The target was the peroxide-responsive repressor PerR, from Eubacteriales.

Target sequence: MAALKYSRQRESIKEFLRSRTDHPTADTVYENLRQIYPSISLGTVYRNLSLLSDIGEIRKLTNFGSADRYDGRVAPHSHFMCTRCNRVIDMQSDRLNGILEQAAAEFIHGKVFDVDASFYGICKECLKKEEKQA

Starting binder: NKEKEERKRELLKEFVEIAKKARDKGEDKNEEVKRLFDEAIEALENGRPEDIDYLQEEAMELAEKGNEQAKILYEILDVFMDKWDRLQ

Predicted complex (target, then binder):
Amino acid sequence: MAALKYSRQRESIKEFLRSRTDHPTADTVYENLRQIYPSISLGTVYRNLSLLSDIGEIRKLTNFGSADRYDGRVAPHSHFMCTRCNRVIDMQSDRLNGILEQAAAEFIHGKVFDVDASFYGICKECLKKEEKQA
Amino acid sequence: NKEKEERKRELLKEFVEIAKKARDKGEDKNEEVKRLFDEAIEALENGRPEDIDYLQEEAMELAEKGNEQAKILYEILDVFMDKWDRLQ
């Protein structure tokens, strides 16, 4: 793959995503980038997000609701989505990683290079709200 | 397929003319803006839309510094890229 020329806008998008763990949508990236580049279009933001995802500098998360989410951390890891508030939360622990690696090692239909999992449920904050209503 | 490639060629030709008209109507003496127009026209004429992304970024930076002609170029290239992406 040919090396990309430097783009200040693209680098700003990458740094924005690296500085956070809340897995923003393209619209959120756009709203924040407009504060630096007032004339930037949503199209330009989307094209840069797609390019960065294609070359492996960020991750696009497509299984957490109707809008794609973006993650500045590219190393394989798992996520939890709260079905009440729609937040997507990193699930990272040595124990979880170990369990997933053990499951992958038992795969008999090929060689496994990467594993991550998507979990769906109700987060601690939403559970607290439901307990107060009971 | 040949229909998609014909539409791509026609899109390129269309935007060459749009960019040339905008360049020629401008009264701006900024050499950097002139260079951006000329390079964008060359990229479109030679079927290199991949260069437009970088030229669009440069045009936007000048536009945000207040250059009206650069704003016009940015908008032309933004519309081009949206149409080009739909042909992929």

All the structures here were computed, and every statement about binding rests on a prediction of the interface, not on a measurement.

We began with E57Y+Y74W, in the binder's third and fourth helices. The starting design had no reliable position on the target, so neither Glu57 nor Tyr74 had known partners. The mutant was a poorer predicted binder and was dropped. It had no reliable position either, leaving no contacts to explain the result.

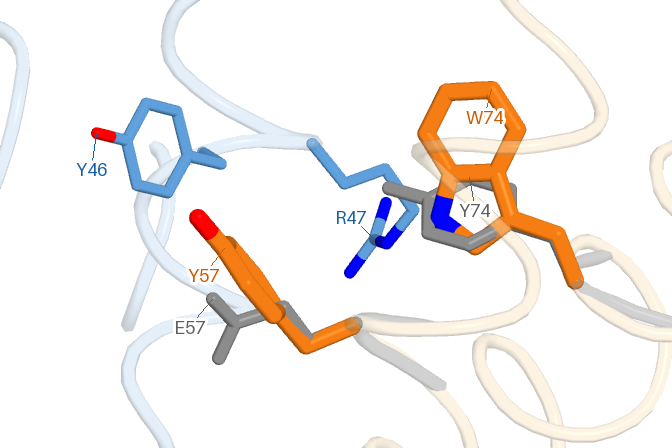
E57Y+Y74W near the target's Tyr46 and Arg47, with the old binder laid onto the new pose, old side chains in gray, new ones in orange and target residues in blue. Only one of the repeated predictions is pictured each time, with dashes for its possible hydrogen bonds; some don't hold up in repeat predictions, and the text doesn't count them.

D82N removed a negative charge from the fourth helix, where Asp82 likewise had no assignable contacts. This mutant was expected to be a weaker binder than the start. Its placement was also uncertain, so the cause remained open.

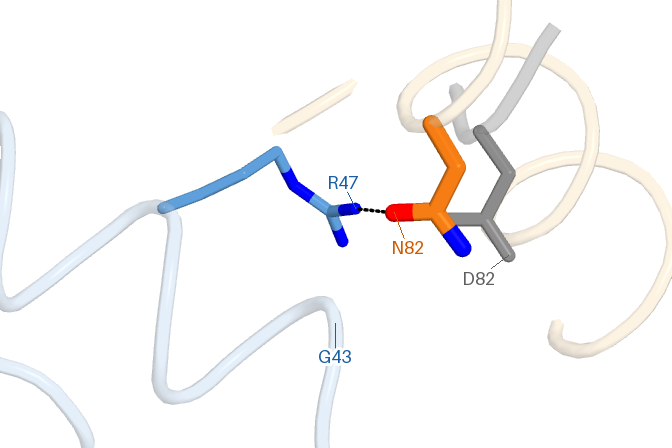
D82N beside the target's Gly43 and Arg47.

Back on the third helix, E61Y put an aromatic ring in place of Glu61, whose partners were unknown. The prediction was for weaker binding, again with no trustworthy interface to interpret.

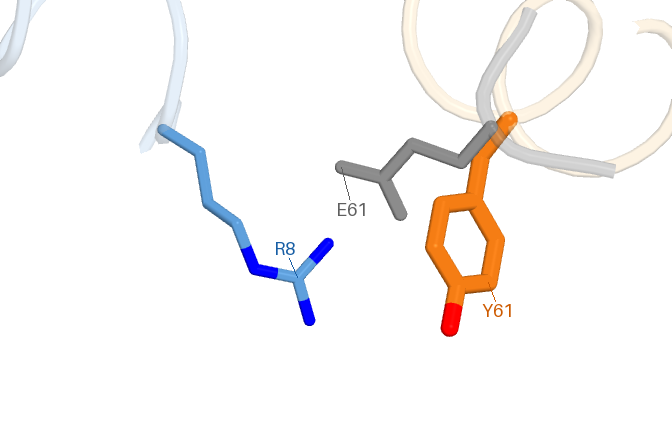
E61Y beside the target's Arg8.

E57R reversed the charge of Glu57, still in the unplaced starting design. The mutant was predicted to bind more weakly. Arg57 gained no dependable contacts, and we stayed with the original sequence.

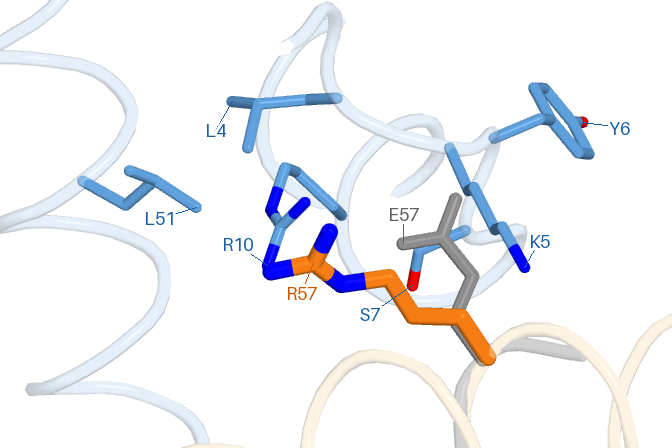
E57R near the target's Lys5, Ser7 and Arg10, with the old binder laid onto the new pose.

M81L exchanged one hydrophobic residue for another in the fourth helix, where Met81 had no established partner. This was a better predicted binder, and it became the current lead. The binder now had a well-defined position, with Leu81 resting against the target's Arg47. Arginine has a hydrocarbon stem beneath its charged tip, and the shorter, less flexible leucine may have fitted against it more neatly.

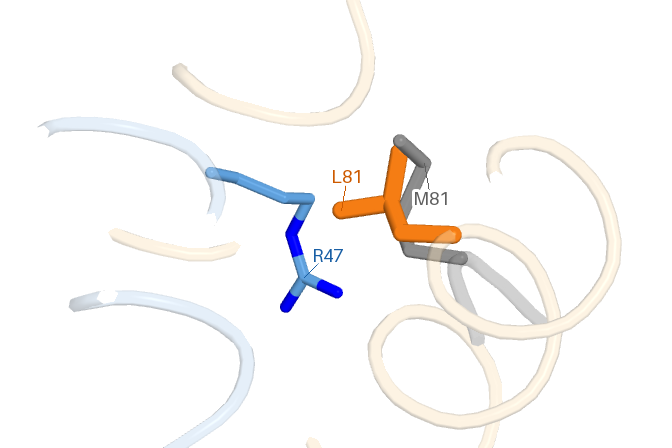
M81L beside the target's Arg47.

With an interface to read, we came to E64I. The binder's Glu64, in the third helix, had leaned on Ser39 in a target loop, hydrogen bonding to both its backbone and its side chain. The mutant was expected to be a far weaker binder than the current lead. It no longer docked convincingly. An isoleucine side chain cannot accept hydrogen bonds, so the substitution probably removed an anchor.

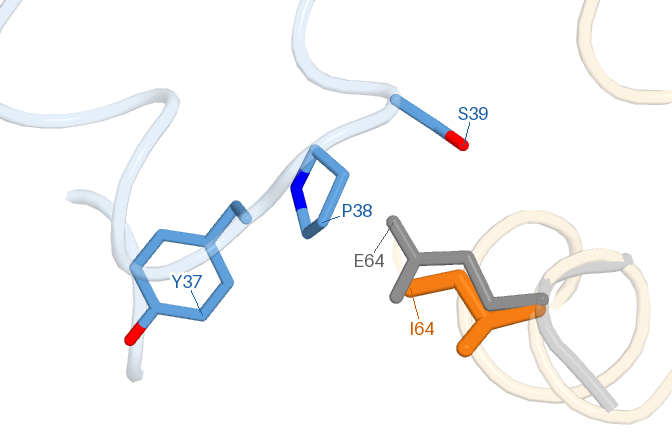
E64I laid onto the earlier design's pose, near the target's Tyr37, Pro38 and Ser39.

One helical turn away, M60L replaced a methionine that lay against the target's Gln9, Tyr37, Ser39 and Ile40. The mutant was predicted to bind more tightly, and we carried it forward alongside M81L. Leu60 kept all of those neighbours except Gln9. Elsewhere, the binder's Asp53 gained a salt bridge to Arg10, Glu64 reached Tyr37, and Tyr74 formed a hydrogen bond to Ser41 while giving up one to the Ser39 backbone. Gln56 let go of the target's Thr44, and Asp85 of Arg47. The compact leucine may have seated the helix better, though so many changes obscured the cause.

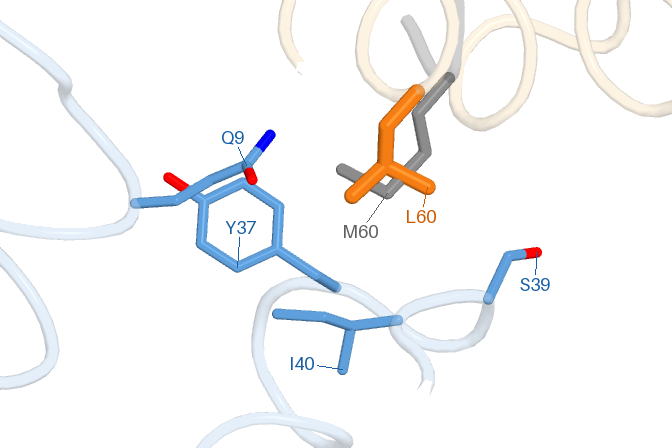
M60L among the target's Gln9, Tyr37, Ser39 and Ile40.

The next mutant was E64Q+K71R. Glu64 had covered the target's Tyr37, Pro38 and Ser39, hydrogen bonding to the serine, while the binder's Lys71 only grazed Ser39. Together the substitutions gave a poorer predicted binder. The binder shifted, and neither new residue held a steady contact. Its links to Arg10, Tyr37 and the Lys5 backbone broke, new ones formed at Thr44 and Arg47, and its Arg35 came close to the target's similarly charged Lys5. Perhaps the loop needed a carboxylate, but the substitutions were not tested separately.

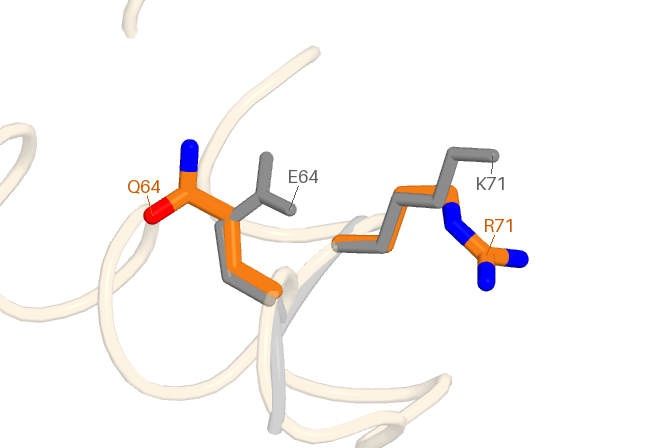
E64Q+K71R with the old binder laid onto the new pose and no target residue close enough to be drawn.

Y74L changed a fourth-helix tyrosine that sat against the target's Ser41 and hydrogen bonded to its backbone, its side chain and Thr44. The mutant was predicted to bind much more weakly, and it lost any reliable placement. Leucine offered neither the ring's reach nor its hydroxyl, and either could have mattered at this polar site.

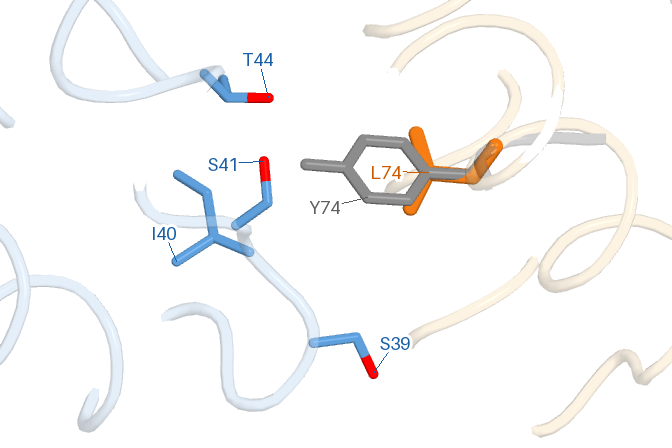
Y74L laid onto the earlier design's pose, near the target's Ser39, Ile40, Ser41 and Thr44.

D82A trimmed the binder's Asp82, which by now formed a salt bridge with the target's Arg47. We got a poorer predicted binder than the current lead. Ala82 hardly reached the arginine. The binder's Leu60 picked up Gln9, but Asp53 parted from Arg10 and Tyr54 lost its hydrogen bond to the Lys5 backbone. Together with D82N, this suggested that position 82 needed its negative charge.

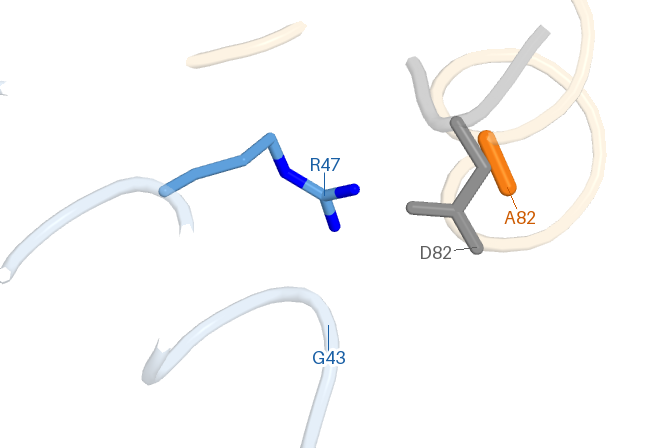
D82A beside the target's Gly43 and Arg47.

Then came E57L. Glu57 had lain against the target's Ser7 and Gln9, hydrogen bonding to Ser7 and to the backbone of Arg8 and Gln9. The mutant was expected to be a stronger binder and took over as the current lead. Leu57 spread across Ser7, Gln9 and Arg10, and its own backbone hydrogen bonded to Gln9. The binder's Gln56 now bonded to Thr44 and Arg47, and Asp53 moved from Arg10 to Leu51, while the Tyr54 backbone-directed hydrogen bond to Lys5 and the Leu60 contact with Tyr37 disappeared. Covering the nonpolar parts of these polar target residues was apparently worth more than the glutamate's hydrogen bonds, which would have competed with water.

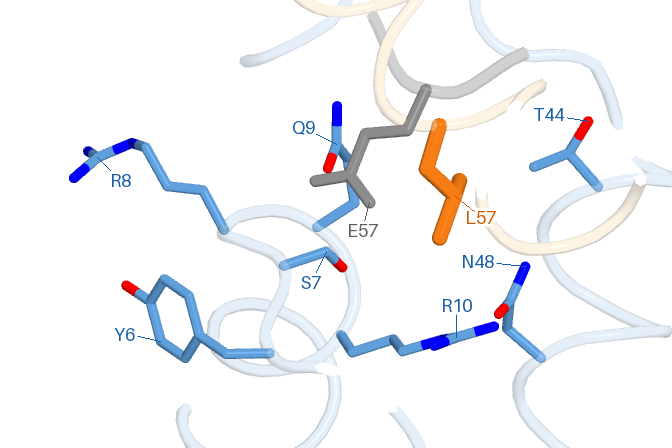
E57L among the target's Ser7, Arg8, Gln9 and Arg10.

Y74F removed only the hydroxyl through which the binder's Tyr74 bonded to the target's Ser41 and Thr44. Binding was predicted to be weaker. Phe74 merely brushed Ser39, Ile40, Ser41 and Thr44, and Gln56 lost its hydrogen bond to Arg47. Since the ring remained, this pointed to the hydroxyl itself, and it fitted the earlier losses with leucine and, less directly, tryptophan.

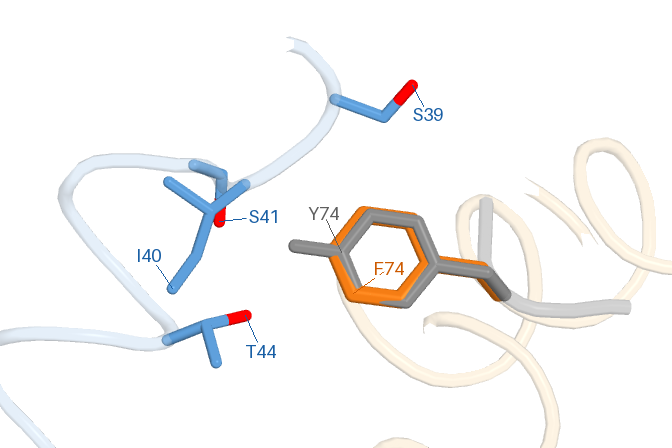
Y74F beside the target's Ser39, Ile40, Ser41 and Thr44.

L57W enlarged the binder residue that covered the target's Ser7, Gln9 and Arg10. The result was a poorer predicted binder. Trp57 kept touching Gln9 but swung toward Ile13, Ile40, Thr44 and Asn48, hydrogen bonding to the last. Salt bridges appeared from the binder's Asp51 to Lys5 and Asp53 to Arg10, while Asp53 left Leu51 and Leu60 traded Gln9 for Tyr37. The new contacts evidently did not compensate, perhaps because the bulky ring abandoned the patch that leucine had covered.

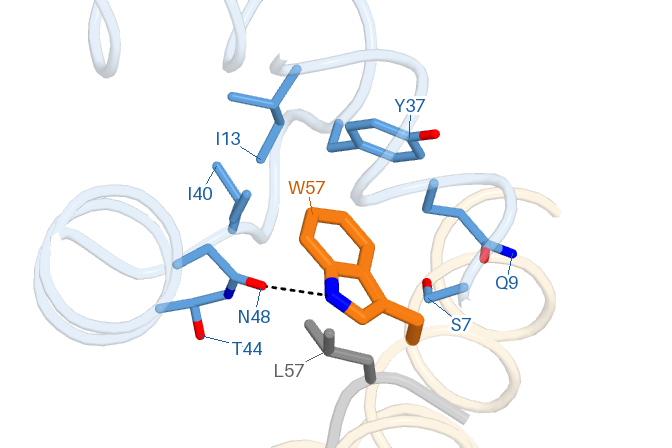
L57W among the target's Ser7, Gln9, Ile13, Ile40, Thr44 and Asn48.

D53T altered the binder's Asp53, which rested on the target's Leu51 in the current lead. Predicted binding was essentially unchanged, so we kept the aspartate. Thr53 made only glancing contact with Arg10, Arg47 and Leu51, suggesting that this position contributed little.

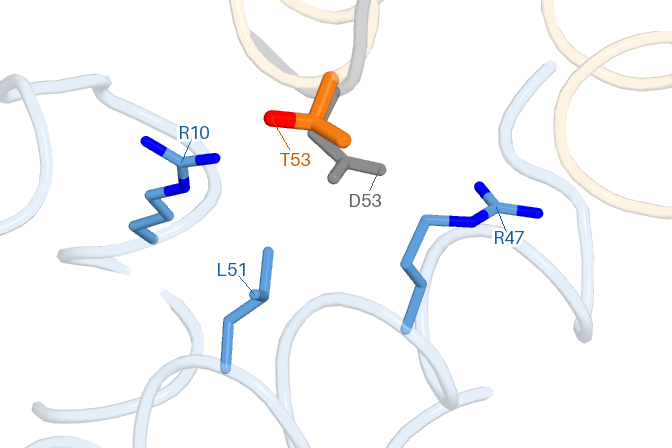
D53T near the target's Arg10, Arg47 and Leu51.

Next door, Y54R replaced a tyrosine that lay along the target's Lys5. This mutant was expected to be a weaker binder. Arg54 still touched the lysine, but now brought a positive charge up to another, and repulsion was a likely cost. The binder's Gln56 also lost its bond to Arg47, and Leu57 slipped off Ser7.

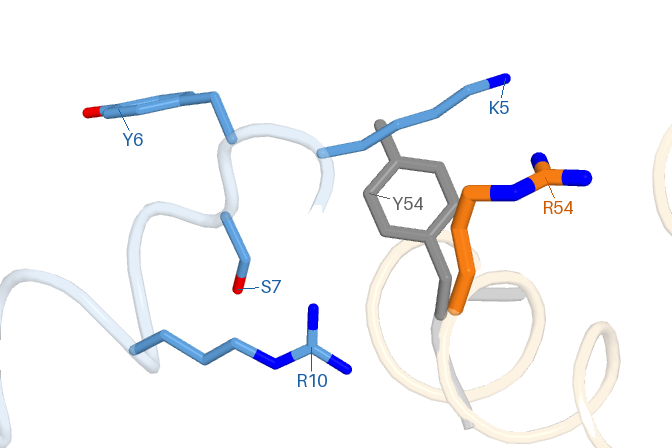
Y54R near the target's Lys5, Tyr6, Ser7 and Arg10.

I52V+L57D paired a substitution at Ile52, which had no lasting contact with the target, with one at the leucine covering Ser7, Gln9 and Arg10. The mutant was a much poorer predicted binder. Val52 stayed clear of the target. Asp57 touched Ser7 and Gln9 and hydrogen bonded to Gln9 and the Arg8 and Gln9 backbone, but left Arg10. The binder's Asp53 swapped Leu51 for Arg10, Leu60 regained Tyr37, and Gln56 released Thr44 and Arg47. Burying a charge in place of leucine was the likelier cause, though I52V could have contributed.

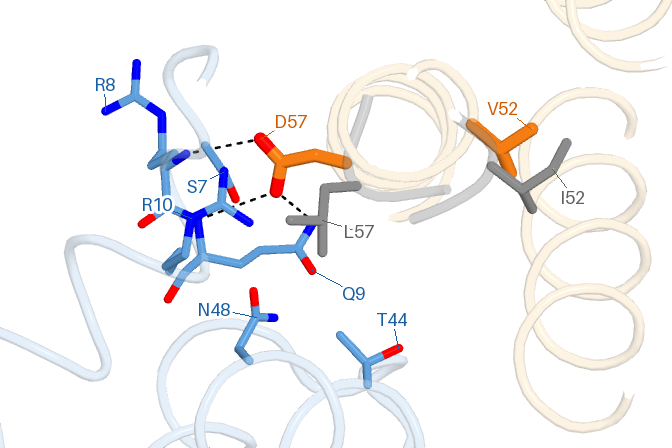
I52V+L57D with the target's Ser7, Arg8, Gln9 and Arg10.

E64D+D85Y changed both contact helices. The binder's Glu64 had touched Tyr37 and hydrogen bonded to Ser39, while Asp85 formed a salt bridge with Arg47. This mutant was predicted to bind more tightly, and both substitutions joined the current lead. Asp64 preserved the Ser39 hydrogen bonds and lay against Tyr37 and Pro38, while Tyr85 rested on Arg47. The binder's Glu61 lost a hydrogen bond to Gln9. A shorter carboxylate may have held the loop more firmly, and aromatic rings often pair well with arginine, but neither substitution could be credited alone.

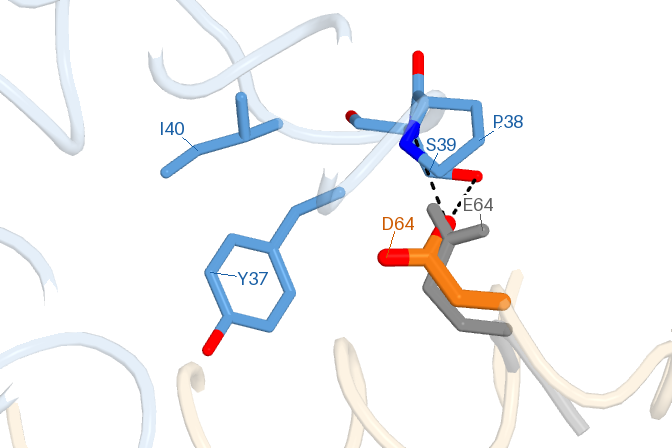
E64D beside the target's Tyr37, Pro38, Ser39 and Ile40.

E61L replaced a glutamate that formed a salt bridge with the target's Arg8. Compared with the current lead, it was expected to be a weaker binder. Leu61 settled against Gln9 and Tyr37 instead, and the binder's Asp53 drifted from Leu51. The added packing apparently did not repay the lost charge pair, in keeping with the earlier E61Y result.

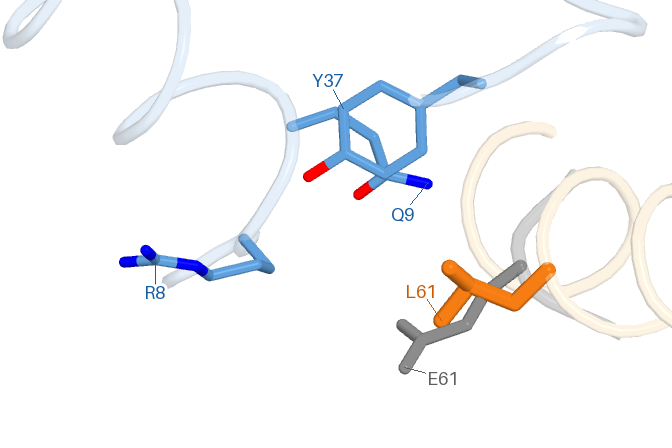
E61L near the target's Arg8, Gln9 and Tyr37.

In L57R+L60F, the binder gave up Leu57, which covered Ser7, Gln9 and Arg10, and Leu60, which lay on Gln9, Ser39 and Ile40. Far weaker binding was predicted, and the mutant had no dependable position on the target. Arginine may have been repelled by the nearby Arg8 and Arg10, or phenylalanine may have been too bulky, but there were no contacts to decide between these.

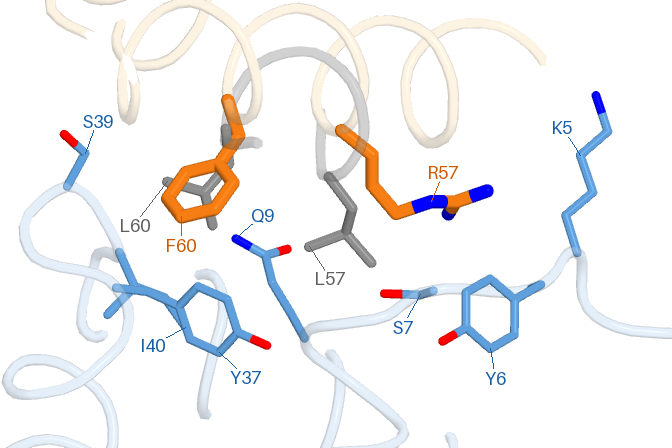
L57R+L60F near the target's Ser7, Gln9, Tyr37, Ser39 and Ile40.

The best design overall therefore carried E57L+M60L+E64D+M81L+D85Y. It was a far better predicted binder than the start, with a confidently modelled interface formed by its third and fourth helices.

Final binder: NKEKEERKRELLKEFVEIAKKARDKGEDKNEEVKRLFDEAIEALENGRPEDIDYLQLEALELADKGNEQAKILYEILDVFLDKWYRLQ

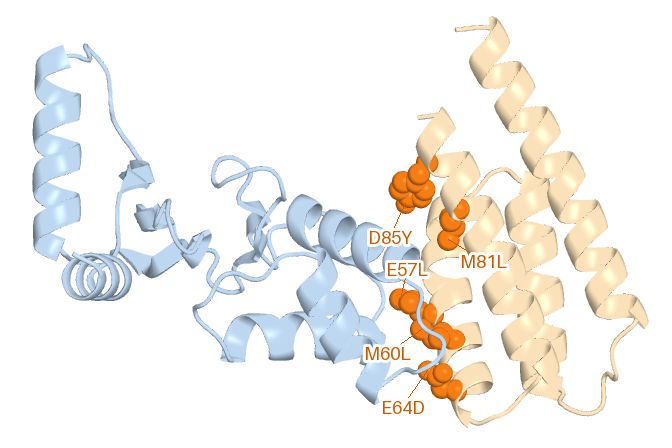
The whole final complex, with the target in pale blue, the binder in pale orange and the side chains that differ from the start as orange spheres.

So what did the predictions favor against PerR? On the binder's third helix, they favored medium-sized hydrophobic residues: Leu57 over the target's Ser7, Gln9 and Arg10, and Leu60 against Gln9, Ser39 and Ile40. Around these, they favored an acid at position 61 for Arg8, a carboxylate at 64 for Ser39, and tyrosine over arginine at 54 beside Lys5. Gln56 supplied hydrogen bonds to Thr44 and Arg47, though it was never substituted, and position 53 tolerated threonine.

On the fourth helix, the predictions favored Tyr74, with its hydroxyl bonded to the target's Ser41 and Thr44. Asp78, also untested, bonded to the same residues and paired with Arg47. That arginine was best met by a mixture of charge and packing, from Asp82, Leu81 and Tyr85, the last supported only in combination with E64D.

The things to avoid, by these predictions, were bulky or charged residues at binder position 57, a positive charge beside the target's Lys5, and the loss of the Tyr74 hydroxyl or of the acids at 61, 64 and 82.